The target is a bacterial DUF3795 domain-containing protein: MSTRMNQNEIIAPCGMNCQLCYGYVRKKNRCNGCLRMNNANEPDVWRKCSIVHCEDRAKTASGFCYECTRYPCRRLKDLDKRYTTKYGMSMLDNLLFIKEKGLEEFVRAEQEKWKCRNCGAGLSVHRDFCLQCGNKYR

The starting nanobody, numbered sequentially along its chain: QVQLQESGGGLVQPGGSLRLSCIASGRTSSIHAMGWFRQVPGKERTFVSGIRWNGGNTYYVNSVKGRFTISRDRAKNTVYLQMNSLKPEDTAVYYCAAQDEDTGERYWGQGTQVTVSS

Modelled complex:
Amino acid sequence: MSTRMNQNEIIAPCGMNCQLCYGYVRKKNRCNGCLRMNNANEPDVWRKCSIVHCEDRAKTASGFCYECTRYPCRRLKDLDKRYTTKYGMSMLDNLLFIKEKGLEEFVRAEQEKWKCRNCGAGLSVHRDFCLQCGNKYR
Amino acid sequence: QVQLQESGGGLVQPGGSLRLSCIASGRTSSIHAMGWFRQVPGKERTFVSGIRWNGGNTYYVNSVKGRFTISRDRAKNTVYLQMNSLKPEDTAVYYCAAQDEDTGERYWGQGTQVTVSS
């Protein structure tokens, strides 16, 4: 059985699209996806993200942060600002889309939005060039 | 790409001390944690100690608590491991590790040998 995230799990509770994450799409030592991240086997110092394990978020019907009574919390706003500034991608915009249009429609829209104009491969926000053909897109 | 370079390993008698250093270079702006693992031949690499970069919280495996102290110098992108009261069972190759918060990438140094022999 694959340990990789399936389509239902490709979008993290914070709005991150794992198909854009270099850690998920790289060729070696690939991440299994944010929802498949098992921090129980890691020393606490190595925990990458606490949002996946947030109790307030986990109590929501959808599991997404936009249903949390504290939304948008400081952790999420800090993450959103970092990704907007460094990578041109907003977690809060993604969560709004998911809330209004649903997860399935979001995934389809993301596949078109983040397609390399030169070769059609999926892009990673963590690089300013297409991993497949090298075309600089940002 | 993050490169890690360790130094400070060596041969020491039981009860002695060593100080390991690890400097990080390259694309370090998203590194949120650094630390040390160790490996004895034929066994898996195991966690020794770690430090969160921004908060400075420190973590230790139980067998080294009270003897080892991890610290960092943020201006130099360097983490240190002060190892006191060394025992023969501390003998291992010590590896520096760093983790990128955004991608989850984990980087490893080349390792530095620590030998504690009577």

All structures and binding effects here are inferred by computation, not observed in experiments.

The first mutant of the binder is S30N+E105Q. In CDR1, S30 hydrogen-bonds to the target's K86, while E105 in CDR3 lies against the target's Y22 and forms a salt bridge with its R26. There is reason to expect that the pair weakens binding, so the starting design stays. No reliable bound arrangement emerges. Losing the charge opposite R26 is a plausible cause, though S30N may share the blame.

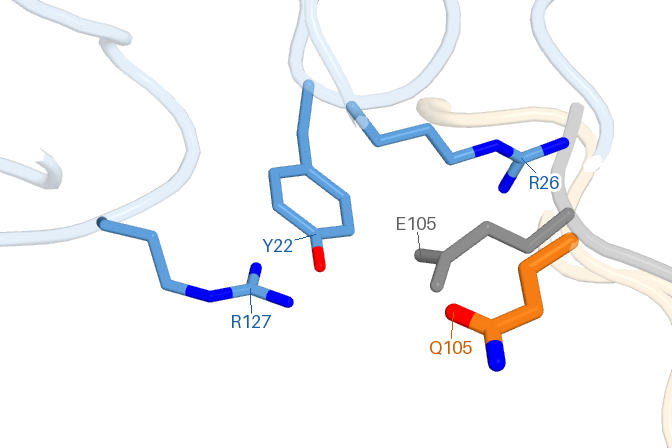
E105Q near the target's Y22, R26 and R127, with the old side chain gray, the new one orange and target residues blue. These views use one predicted model apiece and draw its polar contacts as dashes; the text counts only contacts that most of the models share.

E101W+D102M replaces neighbouring CDR3 acids. Both pair with the target's R82, and D102 also engages its K86, Y83 and Y87. The predicted change in binding is a large decrease, and the model cannot place the mutant with confidence. Hydrophobic side chains probably leave this basic patch without charged partners.

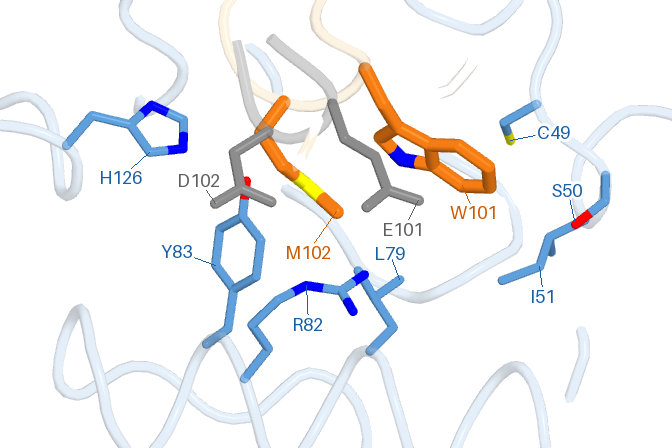
E101W+D102M with target residues including L79, R82, Y83 and H126.

G50E+R106N alters a CDR2 glycine that grazes the target's V45 and a CDR3 arginine that pairs with the target's E42 and rests on its W46. With these swaps in place, the binder is predicted to underperform the starting design. Its placement is uncertain. A glutamate may sit poorly beside the nonpolar V45, and asparagine offers W46 less surface, but the effects cannot be separated.

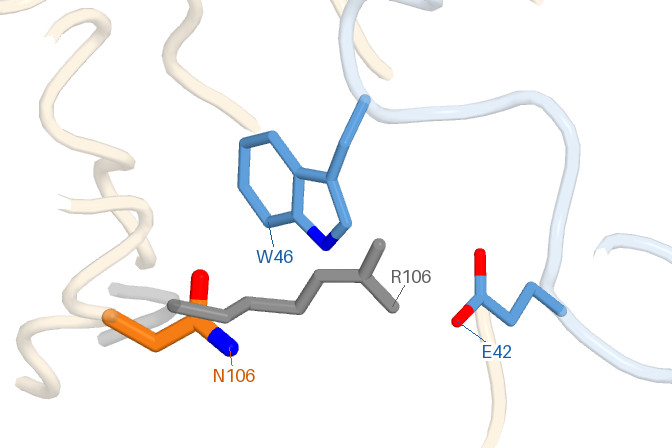
R106N beside the target's E42 and W46.

A98M+Q99M changes CDR3 near the target's W46, which A98 only brushes and Q99 leans on. This mutant is flagged as probably tighter in the model and becomes the best design so far. The methionines keep those same contacts, while the binder's H32, R52 and E101 gain hydrogen bonds involving backbone atoms with the target's R47, D44 and K48, respectively. A less polar neighbour may suit the tryptophan ring and help the loops settle, although neither swap is tested alone.

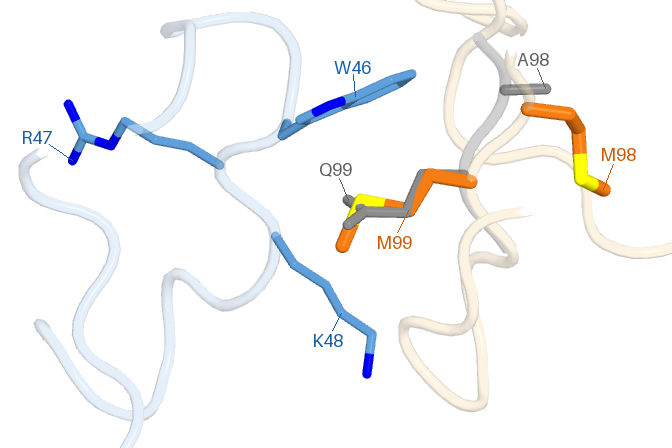
A98M+Q99M with the target's W46, R47 and K48.

In M34F+I51R, both original residues are marginal to the interface: M34 in CDR1 skims the target's W46, and I51 in CDR2 its V45. Under these swaps, predicted binding is worse, and they are dropped. The new residues remain marginal, but the binder's H32 and R52 lose hydrogen bonds to the target backbone, even as its F47 reaches W46. Positions 34 and 51 usually face into a nanobody's core, so the swaps may disturb loop support.

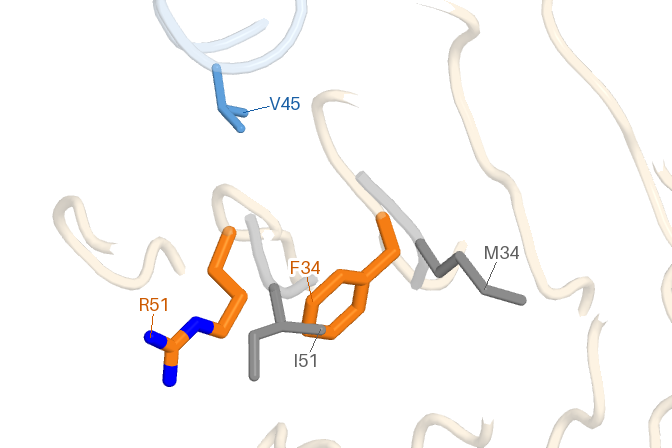
M34F+I51R near the target's V45.

D102Q changes only the aspartate that forms salt bridges with the target's R82 and K86, hydrogen-bonds to its K48, Y83 and Y87, and nestles against those tyrosines. There is reason to expect much weaker binding than for the best design so far. No dependable complex is obtained. Glutamine can still hydrogen-bond, which suggests that the site needs aspartate's charge, its shorter reach, or both.

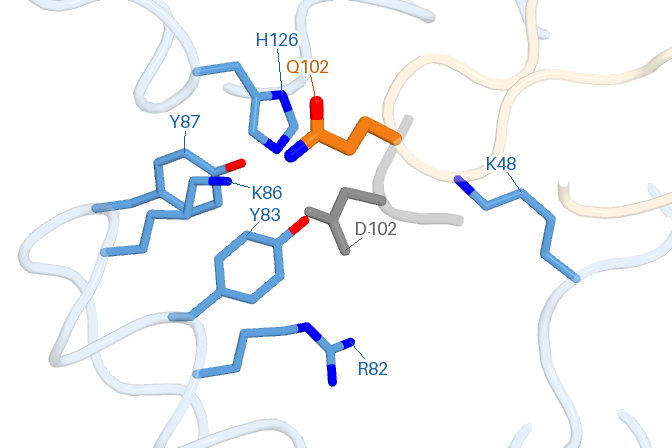
D102Q among the target's K48, R82, Y83, K86 and Y87.

S29N+G50S replaces a CDR1 serine that hydrogen-bonds to the target's K86 and the glycine at the edge of its V45. The computed effect is a large decrease in binding, with no trustworthy docking. A polar hydroxyl may be unwelcome near V45, or asparagine may upset the K86 contact, but there are no new contacts to settle the matter.

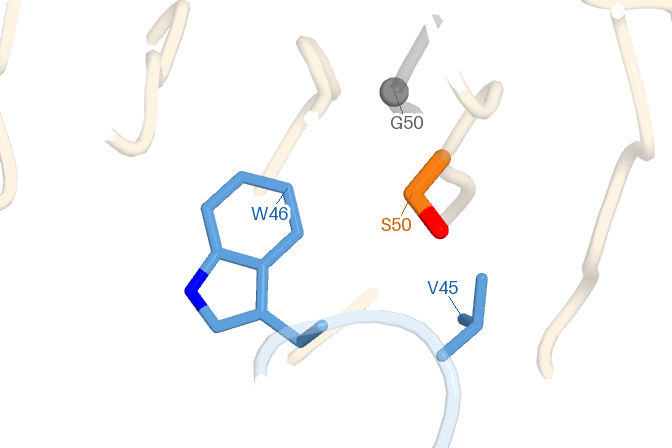
G50S beside the target's V45 and W46.

S30G+G50P involves residues that now make only glancing contact, S30 with the target's K86 and G50 with its V45. With both swaps in place, the binder is predicted to outbind the best design so far, and it takes over that role. G30 has no lasting contact, but P50 fits against the target's P43, V45 and W46. The binder's F47 shifts from V45 to E42 and W46, and its H32 bonds to the W46 backbone, while R52 loses its bond to R47. Proline's compact ring plausibly fills a nonpolar gap, though S30G could also contribute.

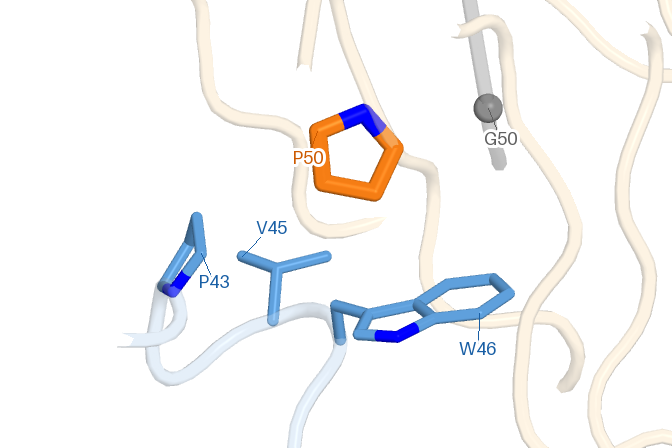
G50P with the target's P43, V45 and W46.

D102Q is next tried on this updated design, where the aspartate still pairs with the target's R82 and K86 and contacts its Y83 and Y87. The model flags it as probably far looser than the best design so far. Again the binder finds no convincing position, so the added contacts around P50 apparently cannot make up for the aspartate.

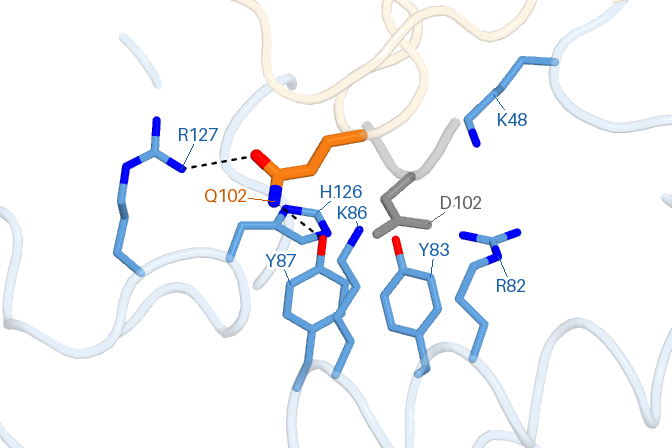
D102Q with target residues including R82, Y83, K86, Y87 and R127.

A33M+P50I enlarges A33, a CDR1 residue resting on the target's W46, and replaces the proline that meets its P43, V45 and W46. Under this pair, computed binding is much worse. Both new side chains touch V45 and W46, but position 50 loses P43, the binder's F47 loses E42 and W46, and its H32 bond to W46 disappears. The extra bulk probably pushes the surfaces out of register.

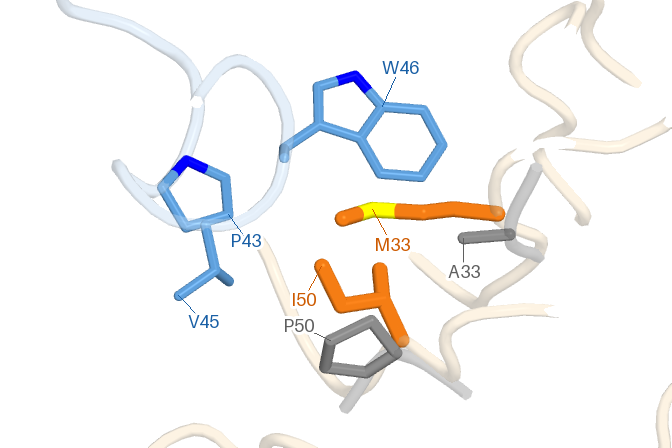
A33M+P50I against the target's P43, V45 and W46.

P50L changes that proline alone, at the same P43, V45 and W46 patch of the target. There is reason to expect a much weaker interaction. Leucine keeps V45 and W46 but misses P43, and the binder's F47 and H32 suffer the same losses as in the previous mutant. Hydrophobicity alone seems insufficient here; proline's shape or backbone constraint is likely to matter.

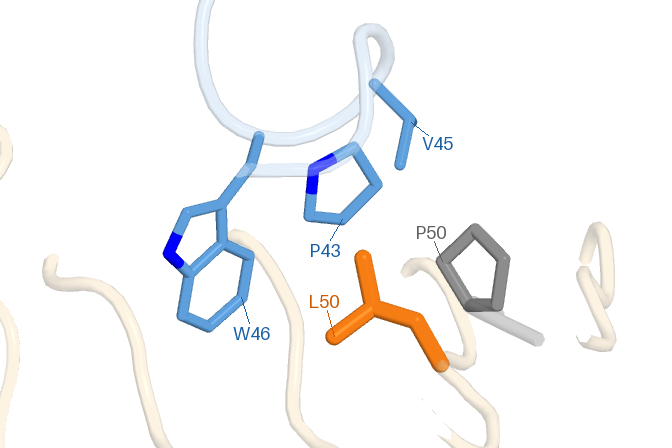
P50L beside the target's P43, V45 and W46.

N57L+D102L puts leucines in place of a CDR2 asparagine that just reaches the target's V45 and the aspartate held by its R82, K86, Y83 and Y87. Binding is predicted to fall sharply, and the complex cannot be modelled reliably. Leucine resembles aspartate in outline but lacks its charge and side-chain hydrogen bonds. That fits the earlier results at 102, while the effect of N57L remains unknown.

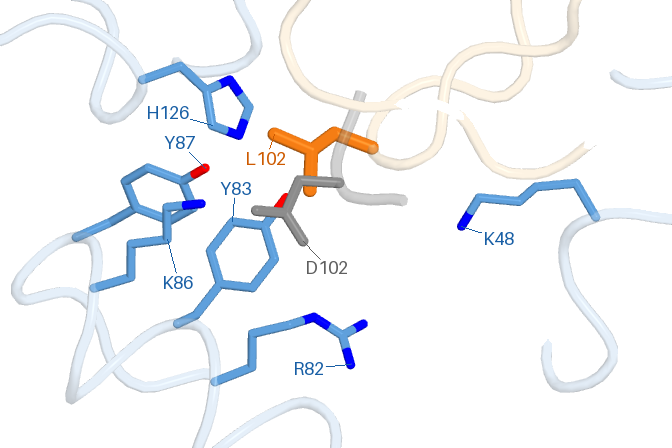
D102L among the target's K48, R82, Y83, K86 and Y87.

R52Y replaces the CDR2 arginine that lies along the target's V45 and hydrogen-bonds to the backbone of its D44 and V45. With tyrosine in place, the binder is expected to fall far short of the best design so far. Y52 retains the V45 contacts but loses the D44 bond, and the binder's F47 slips off the target's E42. Arginine's flexible, multi-donor side chain probably serves a run of backbone carbonyls better than a single hydroxyl can.

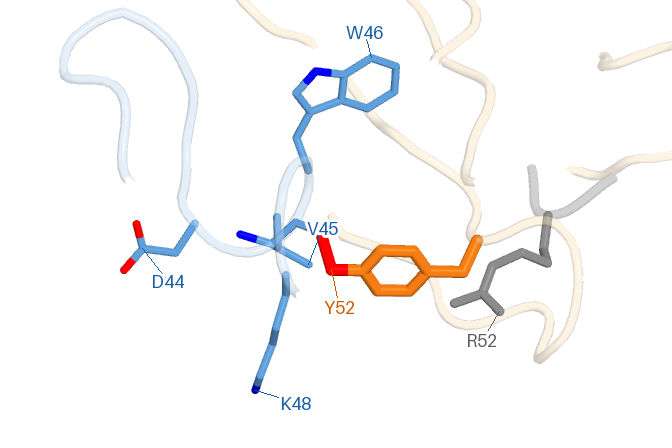
R52Y with the target's D44, V45, W46 and K48.

R106L replaces the CDR3 arginine whose only steady contact is now a salt bridge to the target's E42. It is flagged as probably tighter in the prediction and becomes the best design so far. L106 gives up the charge pair and settles against the target's W46. Covering the tryptophan appears to be worth more than that salt bridge, so the earlier setback with G50E+R106N need not have come from losing the charge.

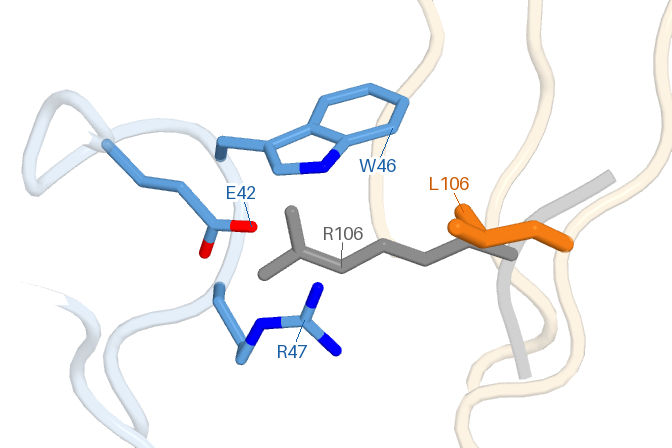
R106L near the target's E42, W46 and R47.

M99F+L106P changes CDR3 residues that both touch the target's W46, with M99 also reaching its R47. Under these swaps, modelled binding is much worse. F99 keeps only W46, and P106 makes no consistent contact. The binder's H32 and R52 gain some packing, but its F47 loses the target's E42 and W46, and its P50 loses P43. A rigid aromatic ring and a constrained proline may together distort the enclosure around the tryptophan.

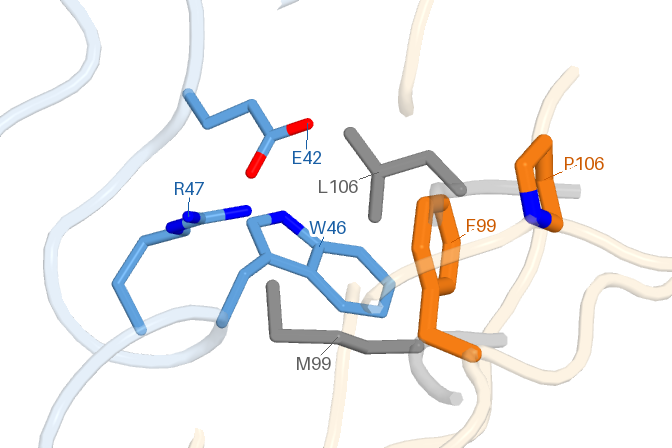
M99F+L106P with the target's E42, W46 and R47.

P50L+L106I alters the proline against the target's P43, V45 and W46 and the leucine against its W46. There is reason to expect that binding becomes much weaker. Both replacements still touch W46, yet position 50 loses P43, the binder's F37 and F47 part from W46, and F47 also leaves E42. P50L alone was already predicted to be very costly, so this says little about isoleucine at 106.

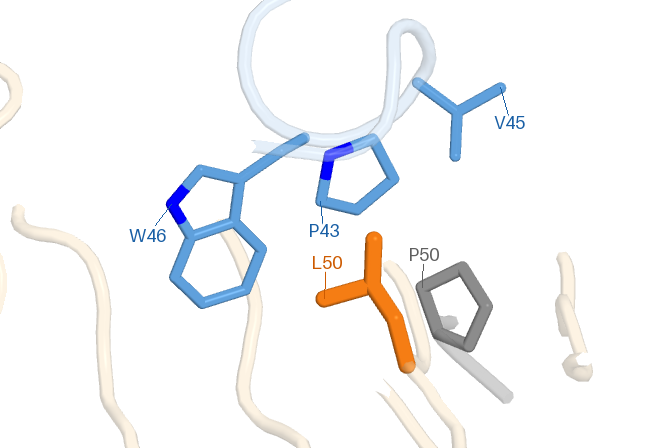
P50L near the target's P43, V45 and W46.

A33Y+R52Q replaces the alanine beside the target's W46 and the arginine that now hydrogen-bonds to the backbone of its D44, V45 and K48. The predicted result is a large drop in binding. Y33 still meets W46, but Q52 holds no stable contact, and the binder's F47 and P50 lose the target's E42 and P43, respectively. Glutamine is probably too short to reproduce arginine's bonds, and tyrosine may add crowding.

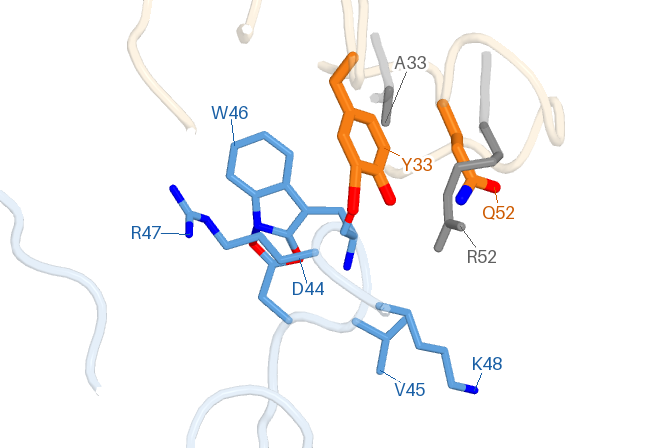
A33Y+R52Q with the target's D44, V45, W46, R47 and K48.

S29M+P50Q changes the serine whose backbone bonds to the target's K86 and the proline on its P43, V45 and W46. With these in place, the binder is predicted to bind far less well than the best design so far. M29 loses steady contact. Q50 and the binder's G104 gain hydrogen bonds to the target's V45 and R47, respectively, but Q50 misses P43, the binder's F47 leaves E42 and P43, and its R52 releases D44. The new bonds seemingly cannot repay the poorer fit.

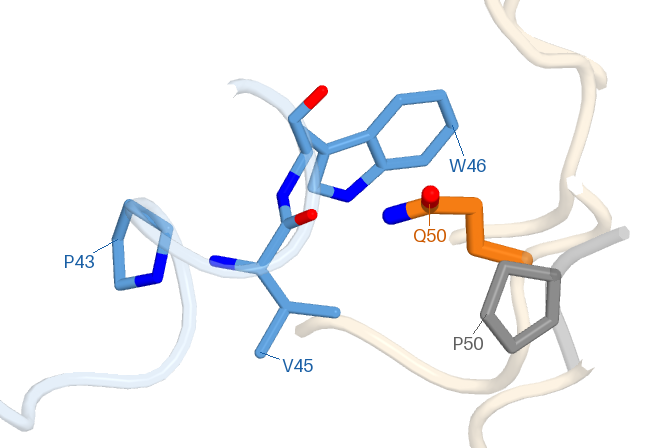
P50Q against the target's P43, V45 and W46.

The best design overall carries S30G+G50P+A98M+Q99M+R106L. It is predicted to bind far better than the start, with a confidently modelled interface: QVQLQESGGGLVQPGGSLRLSCIASGRTSGIHAMGWFRQVPGKERTFVSPIRWNGGNTYYVNSVKGRFTISRDRAKNTVYLQMNSLKPEDTAVYYCAMMDEDTGELYWGQGTQVTVSS

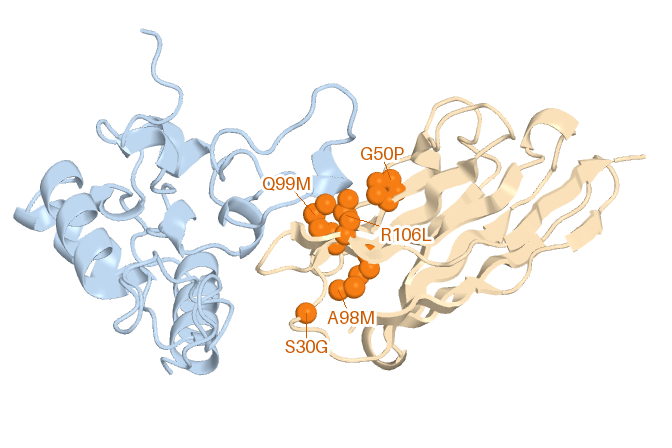
The final complex, with the target pale blue, the binder pale orange and side chains that differ from the start as orange spheres.

The predictions favor a close nonpolar enclosure around the target's W46 and neighbouring P43 and V45. The binder supplies it with A33, P50, A97, M99 and L106, aided by Y59 and the framework's F37 and F47. Proline is the preferred residue among those tried at 50, and leucine is favored over arginine at 106. Alongside this cluster, the target backbone at D44, V45 and K48 is best served by a long hydrogen-bond donor, the binder's R52.

The target's basic surface favors acids. The clearest case is the binder's D102, which pairs with R82 and K86 and contacts Y83 and Y87. E101 opposite the target's R82 and E105 opposite its R26 and R127 also look worth keeping, although neither is changed alone.

The predictions argue against neutralizing D102, replacing R52 or putting longer side chains at 50. With less certainty, since the swaps come in pairs, they also disfavor bulk at 33, changes to S29, M34 or I51, and M99F+L106P. Added hydrophobic surface appears to help only when it preserves the surrounding fit.